# Editing a nanobody against a bacterial DUF2442 protein

The target, a bacterial DUF2442 domain-containing protein: MLHVIDAKYIGDYKISIEFNDGYRFVADFKSVIKSDHRPIVQQLADIKFFKDFTLQVHTITWPNGVDFAPEFIKSLQ

The starting binder, a 120-residue nanobody (VHH): QVQLQESGGGLVQPGGSLRLSCAASGLSIRDYYMSWYRQAPGKERELVATTSTDGSDTQYADSVKGRFTISRDNAKNTVSLQMNSLKPEDTAVYYCNLLKWEGDDIILYWGQGTQVTVSS

Predicted starting complex, target first:
């Protein structure tokens, strides 16, 4: 099962992601946020809020409950 | 020139209701996502309710789902939060928020806040 094991904000809606299979890349969430019409996802557009993610249930999670599946994150490459 | 004015806060007993309103001047709200946030003393600000630009999509914090209703009236340039079955843990300062993308940039406006106190 694919897990996110490390995540670090590096600016401009980009997060450096490491998976449990050793794969690492920089995920850019700007387009994902802009194109998602759900208003709860639009809260992530506020950079101060975007930076507040934590690792919960093997993926990145924001305090408002938004998360993305590790497989979806990996597909952003 | 842009101003957001919250109103409708106050002191209410547990089980009571309040209706908050946020009136905007100096801009049209129709292009903005609108949200209500709250912050209790010593706690982080949290999302309460949020709605899309036309009001067709709404989402709520789990703690208020079924009790609170967000609505917007683009013609009157207002957003409201109907709060029913209020509990002491709903005590907080409530803020309205406007958000939109302009190109690759974010435009944000915050209100000044209105106090809601739920106490017997």
């Amino acid at each position: 099962m694919l897990h996110v094991i490390d995540a670090k904000y590096i600016g401009d809606y980009k997060i450096s992601i490491e998976f449990n299979d050793g794969y690492r890349f920089v995920a850019d969430f700007k387009s994902v946020i802009k194109s998602d019409h759900r208003p709860i996802v639009q809260q992530l557009a506020d950079i101060k809020f975007f930076k507040d993610f934590t690792l919960q249930v093997h993926t990145i999670t924001w305090p408002n409950g938004v998360d993305f599946a590790p497989e979806f994150i990996k597909s952003l490459q | 020139q842009v101003q957001l004015q919250e109103s409708g806060g106050g002191l209410v007993q547990p089980g009571g209701s309040l209706r908050l309103s946020c009136a905007a001047s100096g801009l049209s709200i129709r292009d903005y996502y609108m949200s209500w946030y709250r912050q209790a003393p010593g706690k982080e600000r949290e999302l309460v309710a949020t709605t899309s630009t036309d009001g067709s999509d709404t989402q709520y914090a789990d703690s208020v789902k079924g009790r609170f209703t967000i609505s917007r009236d683009n013609a009157k340039n207002t957003v409201s939060l109907q709060m029913n079955s209020l509990k002491p843990e709903d005590t907080a300062v409530y803020y309205c928020n406007l958000l939109k993308w302009e190109g690759d940039d974010i435009i944000l406006y915050w209100g000044q806040g209105t106090q809601v106190t739920v106490s017997s």

The site is mostly helical, taking in target K30, I33, K34, P39, I40, Q42, Q43, A45 and K48, with Y13, D36, H37, R38 and D46 in loops. The binder's CDR1 and CDR2 gather around target P39, its framework meets target Q43, and CDR3 reaches from target K30 to D46. Numbering is sequential along each chain, with no antibody scheme applied.

All structures and outcomes here are computed, and none comes from a measurement. Each mutant is built on the running best and compared with it, and edits always refer to binder residues.

## 1. S52I and W101I

In CDR2, S52 grazes target P39. In CDR3, W101 lies against target Y13, K30, I33, K34 and A45 and hydrogen-bonds to Q42.

The pair is predicted to be severely damaging, and the mutant finds no reliable placement on the target. Isoleucine has neither the indole's broad face nor its hydrogen-bond donor, so I suspect W101I, although S52I may contribute.

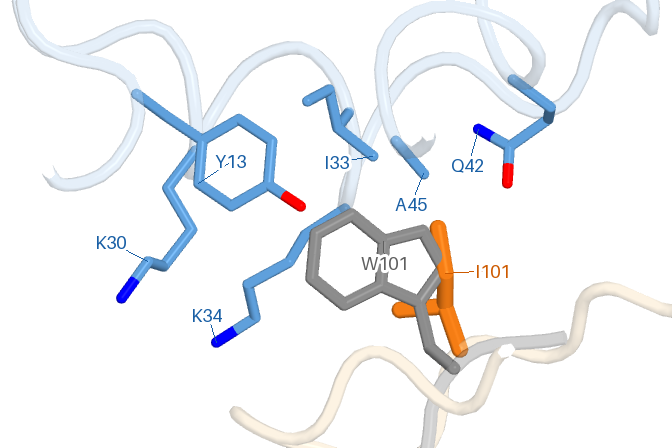
W101I beside target Y13, K30, I33, K34, Q42 and A45, with the old side chain gray, the new one orange and target residues blue. These views use one predicted model apiece and draw its polar contacts as dashes; the text counts only contacts that most of the models share.

## 2. L108F

L108, in CDR3, rests against target D46.

Phenylalanine here is predicted to impair binding. The ring only brushes target D46, perhaps because it is too rigid to settle where leucine does.

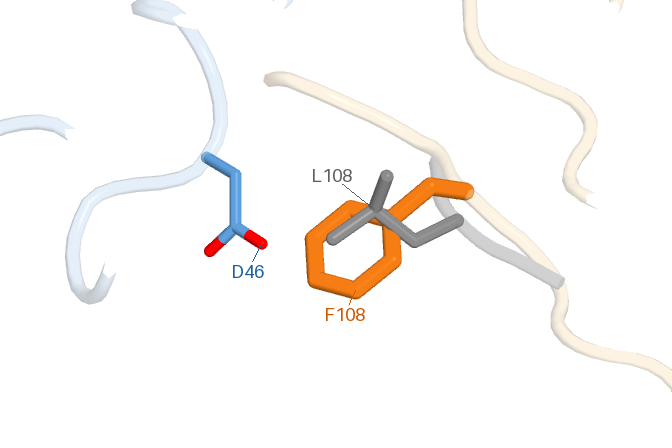
L108F with target D46.

## 3. Y33H and W101K

Y33, in CDR1, leans on target P39 and Q42, while W101 spans the patch around target I33.

This mutant is expected to be a far weaker binder, and its docking is too uncertain to read contacts from. Both large aromatics are gone, and a lysine near target K30 and K34 could add repulsion.

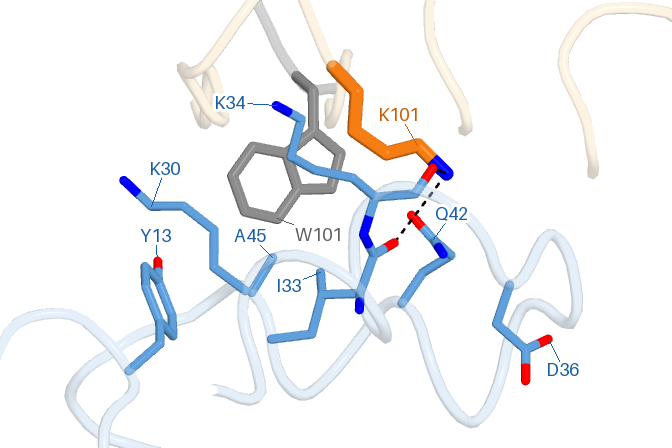
W101K among target Y13, K30, I33, K34, D36, Q42 and A45.

## 4. D57E and Q59H

Both positions lie in CDR2. D57 touches target P39, and Q59 touches P39 and I40, hydrogen-bonding to the I40 backbone.

Together the edits are predicted to improve binding, and the mutant becomes the running best. E57 stays on target P39, while H59 keeps only the contact with I40. With a hydrogen bond lost, the contacts offer no clear explanation, and neither edit can take the credit alone.

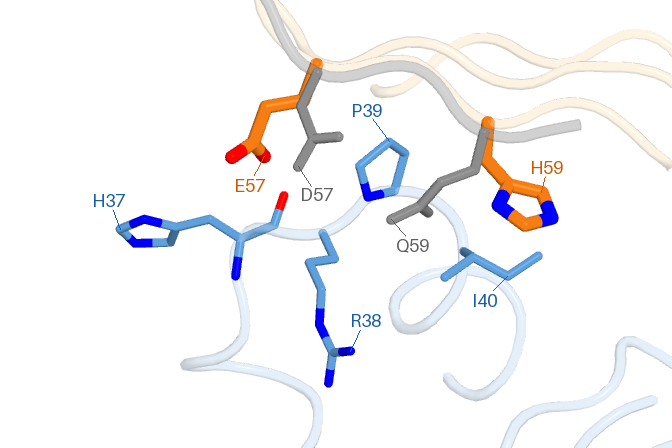
Q59H and D57E near target H37, R38, P39 and I40.

## 5. L108F

In the running best, which now carries E57 and H59, L108 only skims target D46.

The edit is predicted to be deleterious. F108 has no lasting hold on the target, although binder L99 picks up target Q42. The ring seems poorly seated in this version of CDR3.

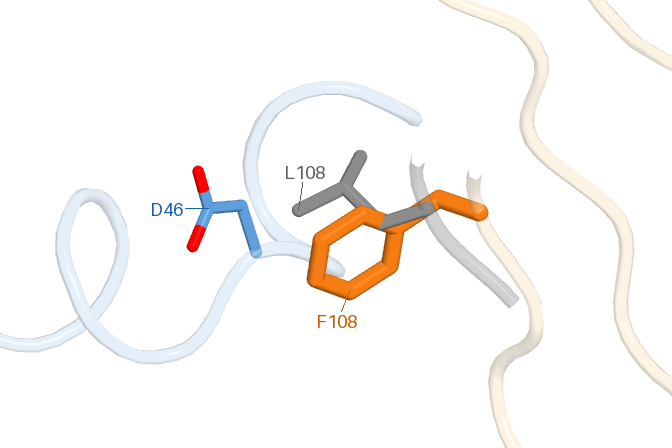
L108F next to target D46.

## 6. M34A and L108F

M34, in CDR1, makes no consistent contact with the target, and L108 lightly touches target D46.

The combination is predicted to be neutral, so the running best stands. F108 now meets target D46, while A34 stays out of the interface. Binder L99 trades target A45 for Q42, and binder Y33 loses a hydrogen bond to the target H37 backbone. Set against mutant 5, M34A appears to offset the cost of the phenylalanine indirectly.

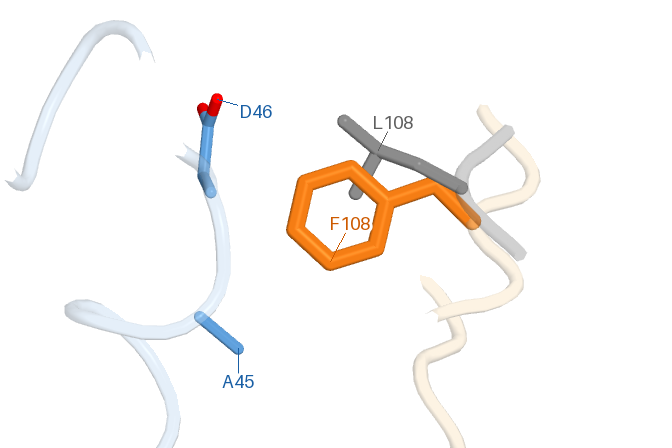
L108F with target A45 and D46.

## 7. T50F and T51L

These CDR2 threonines both face target P39, T50 firmly and T51 marginally.

Binding is predicted to be greatly impaired. F50 reaches target P39 and Q42, but L51 makes no stable contact, and binder Y33 and E57 both lose P39. Binder E44 also comes near the like-charged target D52. The added bulk probably pushes the binder out of register.

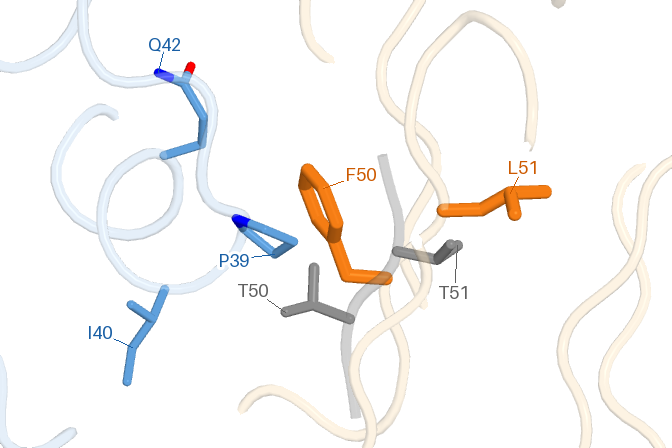
T50F and T51L by target P39, I40 and Q42.

## 8. E57Y and H59T

Binder E57 sits against target P39, and H59 against target I40.

The prediction is strongly deleterious. Yet Y57 keeps target P39 and adds packing and a hydrogen bond with H37, while T59 still touches I40. The contacts do not account for the loss, a reminder that a busier interface need not be a better one.

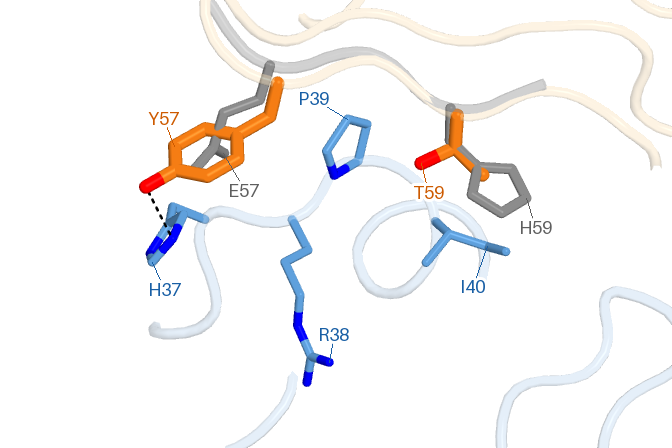
E57Y and H59T alongside target H37, R38, P39 and I40.

## 9. I106P and L108F

In CDR3, I106 lies on target A45, and L108 grazes target D46.

This pair is predicted to be advantageous and is carried forward. P106 only skims target Y13 and A45, but F108 now covers both A45 and D46. Binder L99 gains target Q42, while Y33 gives up its bond to the target H37 backbone. Since L108F alone is unfavorable on the same background, the proline makes the difference, plausibly by shaping the loop so that the ring fits.

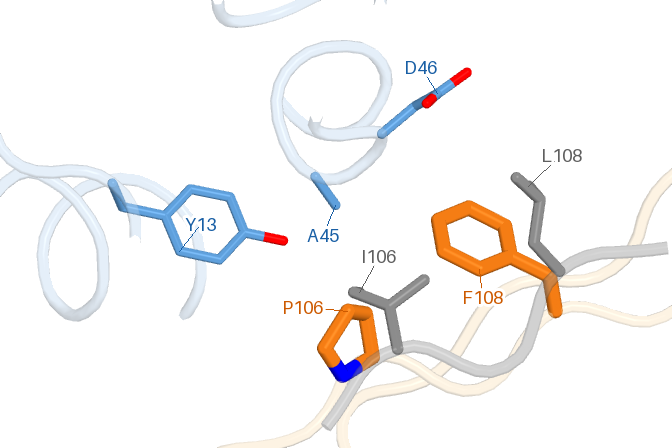
L108F and I106P near target Y13, A45 and D46.

## 10. Y33Q and D104L

Y33 contacts target P39 and Q42. D104, in CDR3, lies against target K30 and forms a salt bridge with K34.

A much weaker binder is expected. Q33 retains just a glancing touch on target Q42, and L104 meets K30 and S31 but cannot pair with a lysine's charge. Either the lost ring or the lost salt bridge could be responsible.

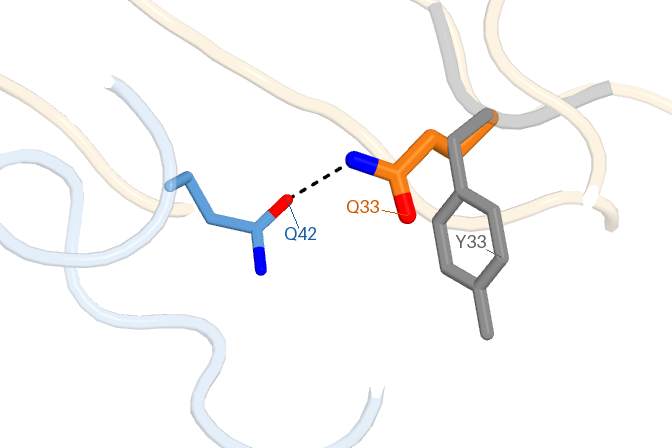
Y33Q with target Q42, the old binder laid onto the new pose.

## 11. Y33F and L99P

Y33 rests on target P39 and Q42, and L99, early in CDR3, on target Q42 and A45.

These edits are predicted to be highly damaging. F33 keeps the tyrosine's partners and adds target H37, but P99 falls away from the target. Binder W101 also loses target A45 and its hydrogen bond to Q42. That pattern suggests the proline distorts CDR3, though the missing hydroxyl is not tested separately.

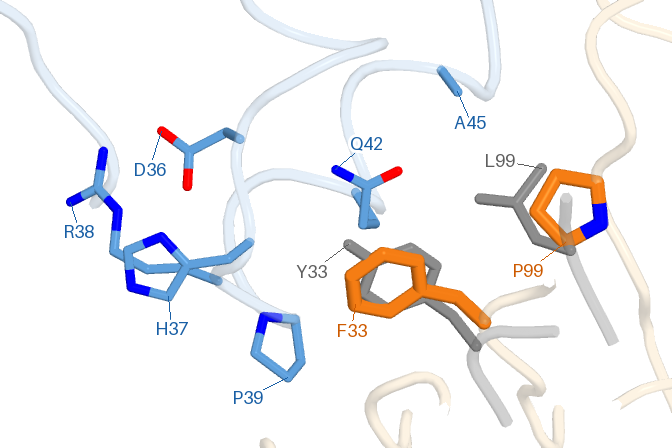
Y33F and L99P around target D36, H37, R38, P39, Q42 and A45.

## 12. M34A

Binder M34 has no regular partner on the target, and the background now includes P106 and F108.

Alanine is predicted to be beneficial, giving a new running best. A34 does not touch the target either, so the contacts leave the gain unexplained. This position usually points into the nanobody core, and a smaller side chain may let the nearby loops settle differently, which would also fit mutant 6.

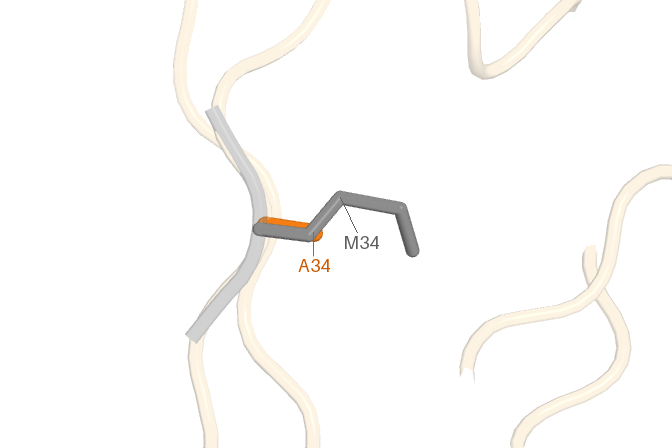
M34A, with no target residue close enough to be drawn.

## 13. T50E

Binder T50 sits against target P39.

This single edit is predicted to impair binding severely. E50 keeps target P39 and even hydrogen-bonds to the I40 backbone, while binder Y33 loses P39. Burying a long, charged side chain beside this nonpolar surface probably costs more than the bond returns.

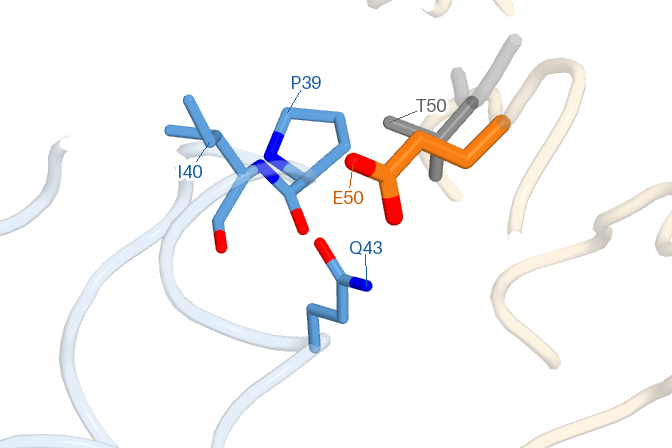
T50E close to target P39, I40 and Q43.

## 14. T58S

T58, in CDR2, makes only fleeting contact with target P39.

Serine is predicted to be tolerated, with no clear gain, and is not kept. S58 is just as peripheral, and binder E57 picks up target R38. The threonine's methyl group apparently matters little.

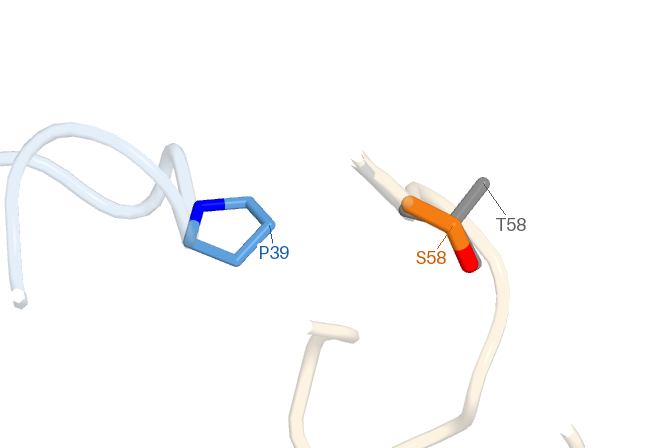
T58S with target P39.

## 15. Y33N and F108W

Y33 lies on target P39 and Q42, and F108 on target A45 and D46.

The mutant is expected to bind far more weakly. W108 keeps the phenylalanine's partners, whereas N33 loses target P39 and scarcely reaches Q42. The missing ring at 33 is the likelier cause, though tryptophan may also be too large at 108.

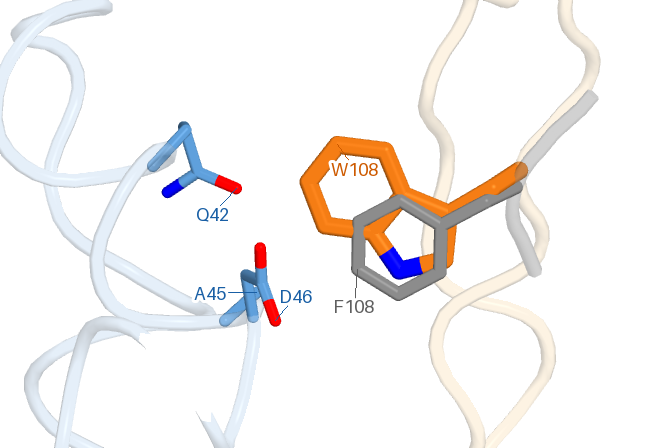
F108W beside target Q42, A45 and D46.

## 16. T50H and E57N

Binder T50 and E57 both touch target P39.

Changing them together is predicted to be very damaging, and no trustworthy binding mode emerges. A bulky, polar ring at 50 would fit the trouble seen with phenylalanine and glutamate, but E57N cannot be ruled out.

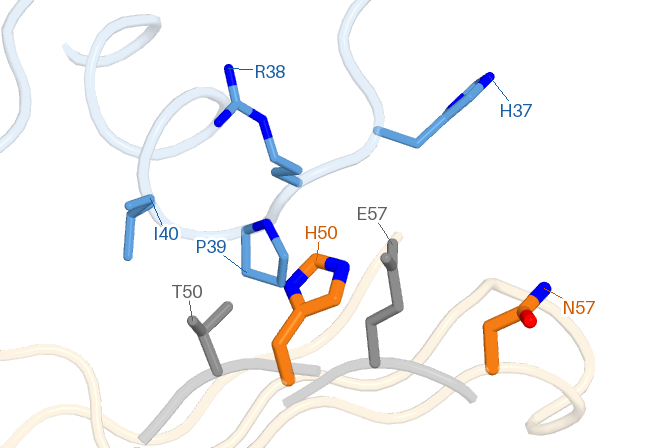
T50H and E57N near target H37, R38, P39 and I40.

## 17. W101Q and D104E

W101 covers target K30, I33, K34 and A45 and hydrogen-bonds to Q42. D104 touches target K30 and pairs with K34.

The predicted effect is sharply deleterious, with the binder's position left unresolved. Glutamate preserves the charge at 104, so suspicion falls mainly on the loss of the indole, whose surface glutamine cannot match.

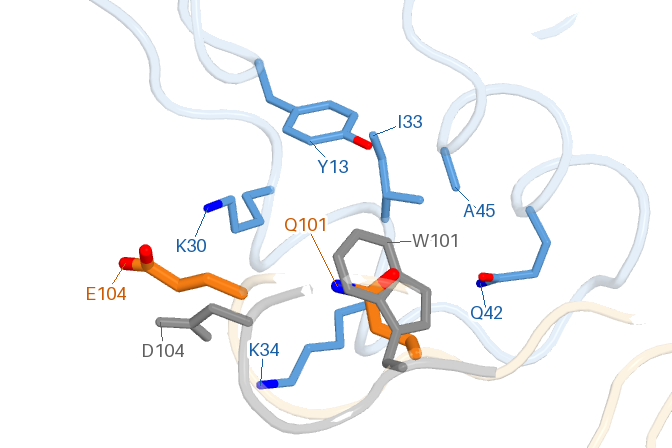
W101Q and D104E with target Y13, K30, I33, K34, Q42 and A45, the variant laid onto the earlier design's pose.

## 18. T50I and D104N

T50 contacts target P39, while D104 lies by target K30 and makes the salt bridge to K34.

The pair is predicted to be neutral and is not adopted. I50 touches target P39 and Q42, and N104 only brushes K30, S31 and K34. Binder Y33 shifts from target P39 to H37, L99 loses target Q42, and F108 loses target D46. Isoleucine, uncharged and branched like threonine, seems acceptable at 50. The salt bridge looks dispensable here, unless I50 is compensating for its loss.

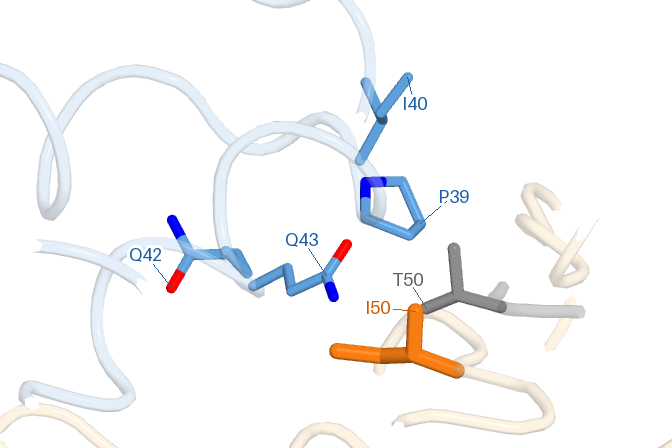
T50I among target P39, I40, Q42 and Q43.

## What this target wants

The best design overall is mutant 12, which carries M34A, D57E, Q59H, I106P and L108F: QVQLQESGGGLVQPGGSLRLSCAASGLSIRDYYASWYRQAPGKERELVATTSTDGSETHYADSVKGRFTISRDNAKNTVSLQMNSLKPEDTAVYYCNLLKWEGDDPIFYWGQGTQVTVSS

It is expected to be a much stronger binder than the starting nanobody, and its interface is modelled with confidence.

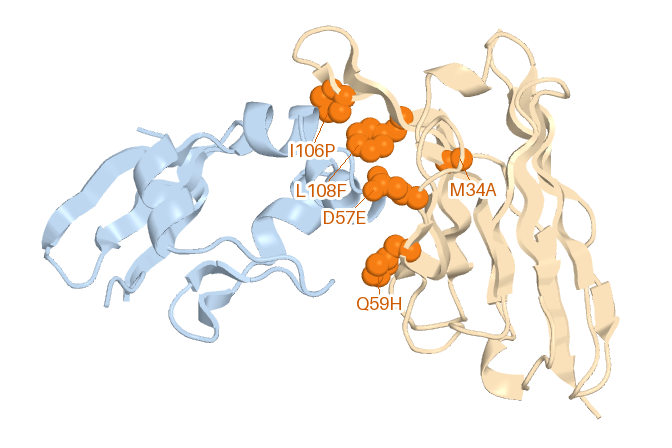
The whole final complex, with the target pale blue, the binder pale orange and the side chains that differ from the start as orange spheres.

The predictions favor tryptophan at binder 101, spread across target K30, I33, K34 and A45 and bonded to Q42, and tyrosine at 33, against target P39 and Q42. Every mutant replacing either fares much worse, although each also carries a second edit. Binder L99 supplies nonpolar contact with target Q42 and A45. The binder's G103 backbone and D104 engage target K34, though the charge at 104 may be negotiable.

Around target P39 and I40, the models prefer a compact, uncharged residue at binder 50, with the E57 and H59 pair alongside. Over target A45 and D46 they favor F108, but only with support: P106 turns it into a gain, and A34 helps from outside the interface. In the framework, binder R45 forms a salt bridge with target D46 and L47 meets target Q43, though neither is tested by an edit.

The predictions argue against charge at 50, and more tentatively against rings at 50, proline at 99 and small polar replacements for the key aromatics. They also caution against choosing an edit for an extra hydrogen bond, or judging it apart from its neighbors.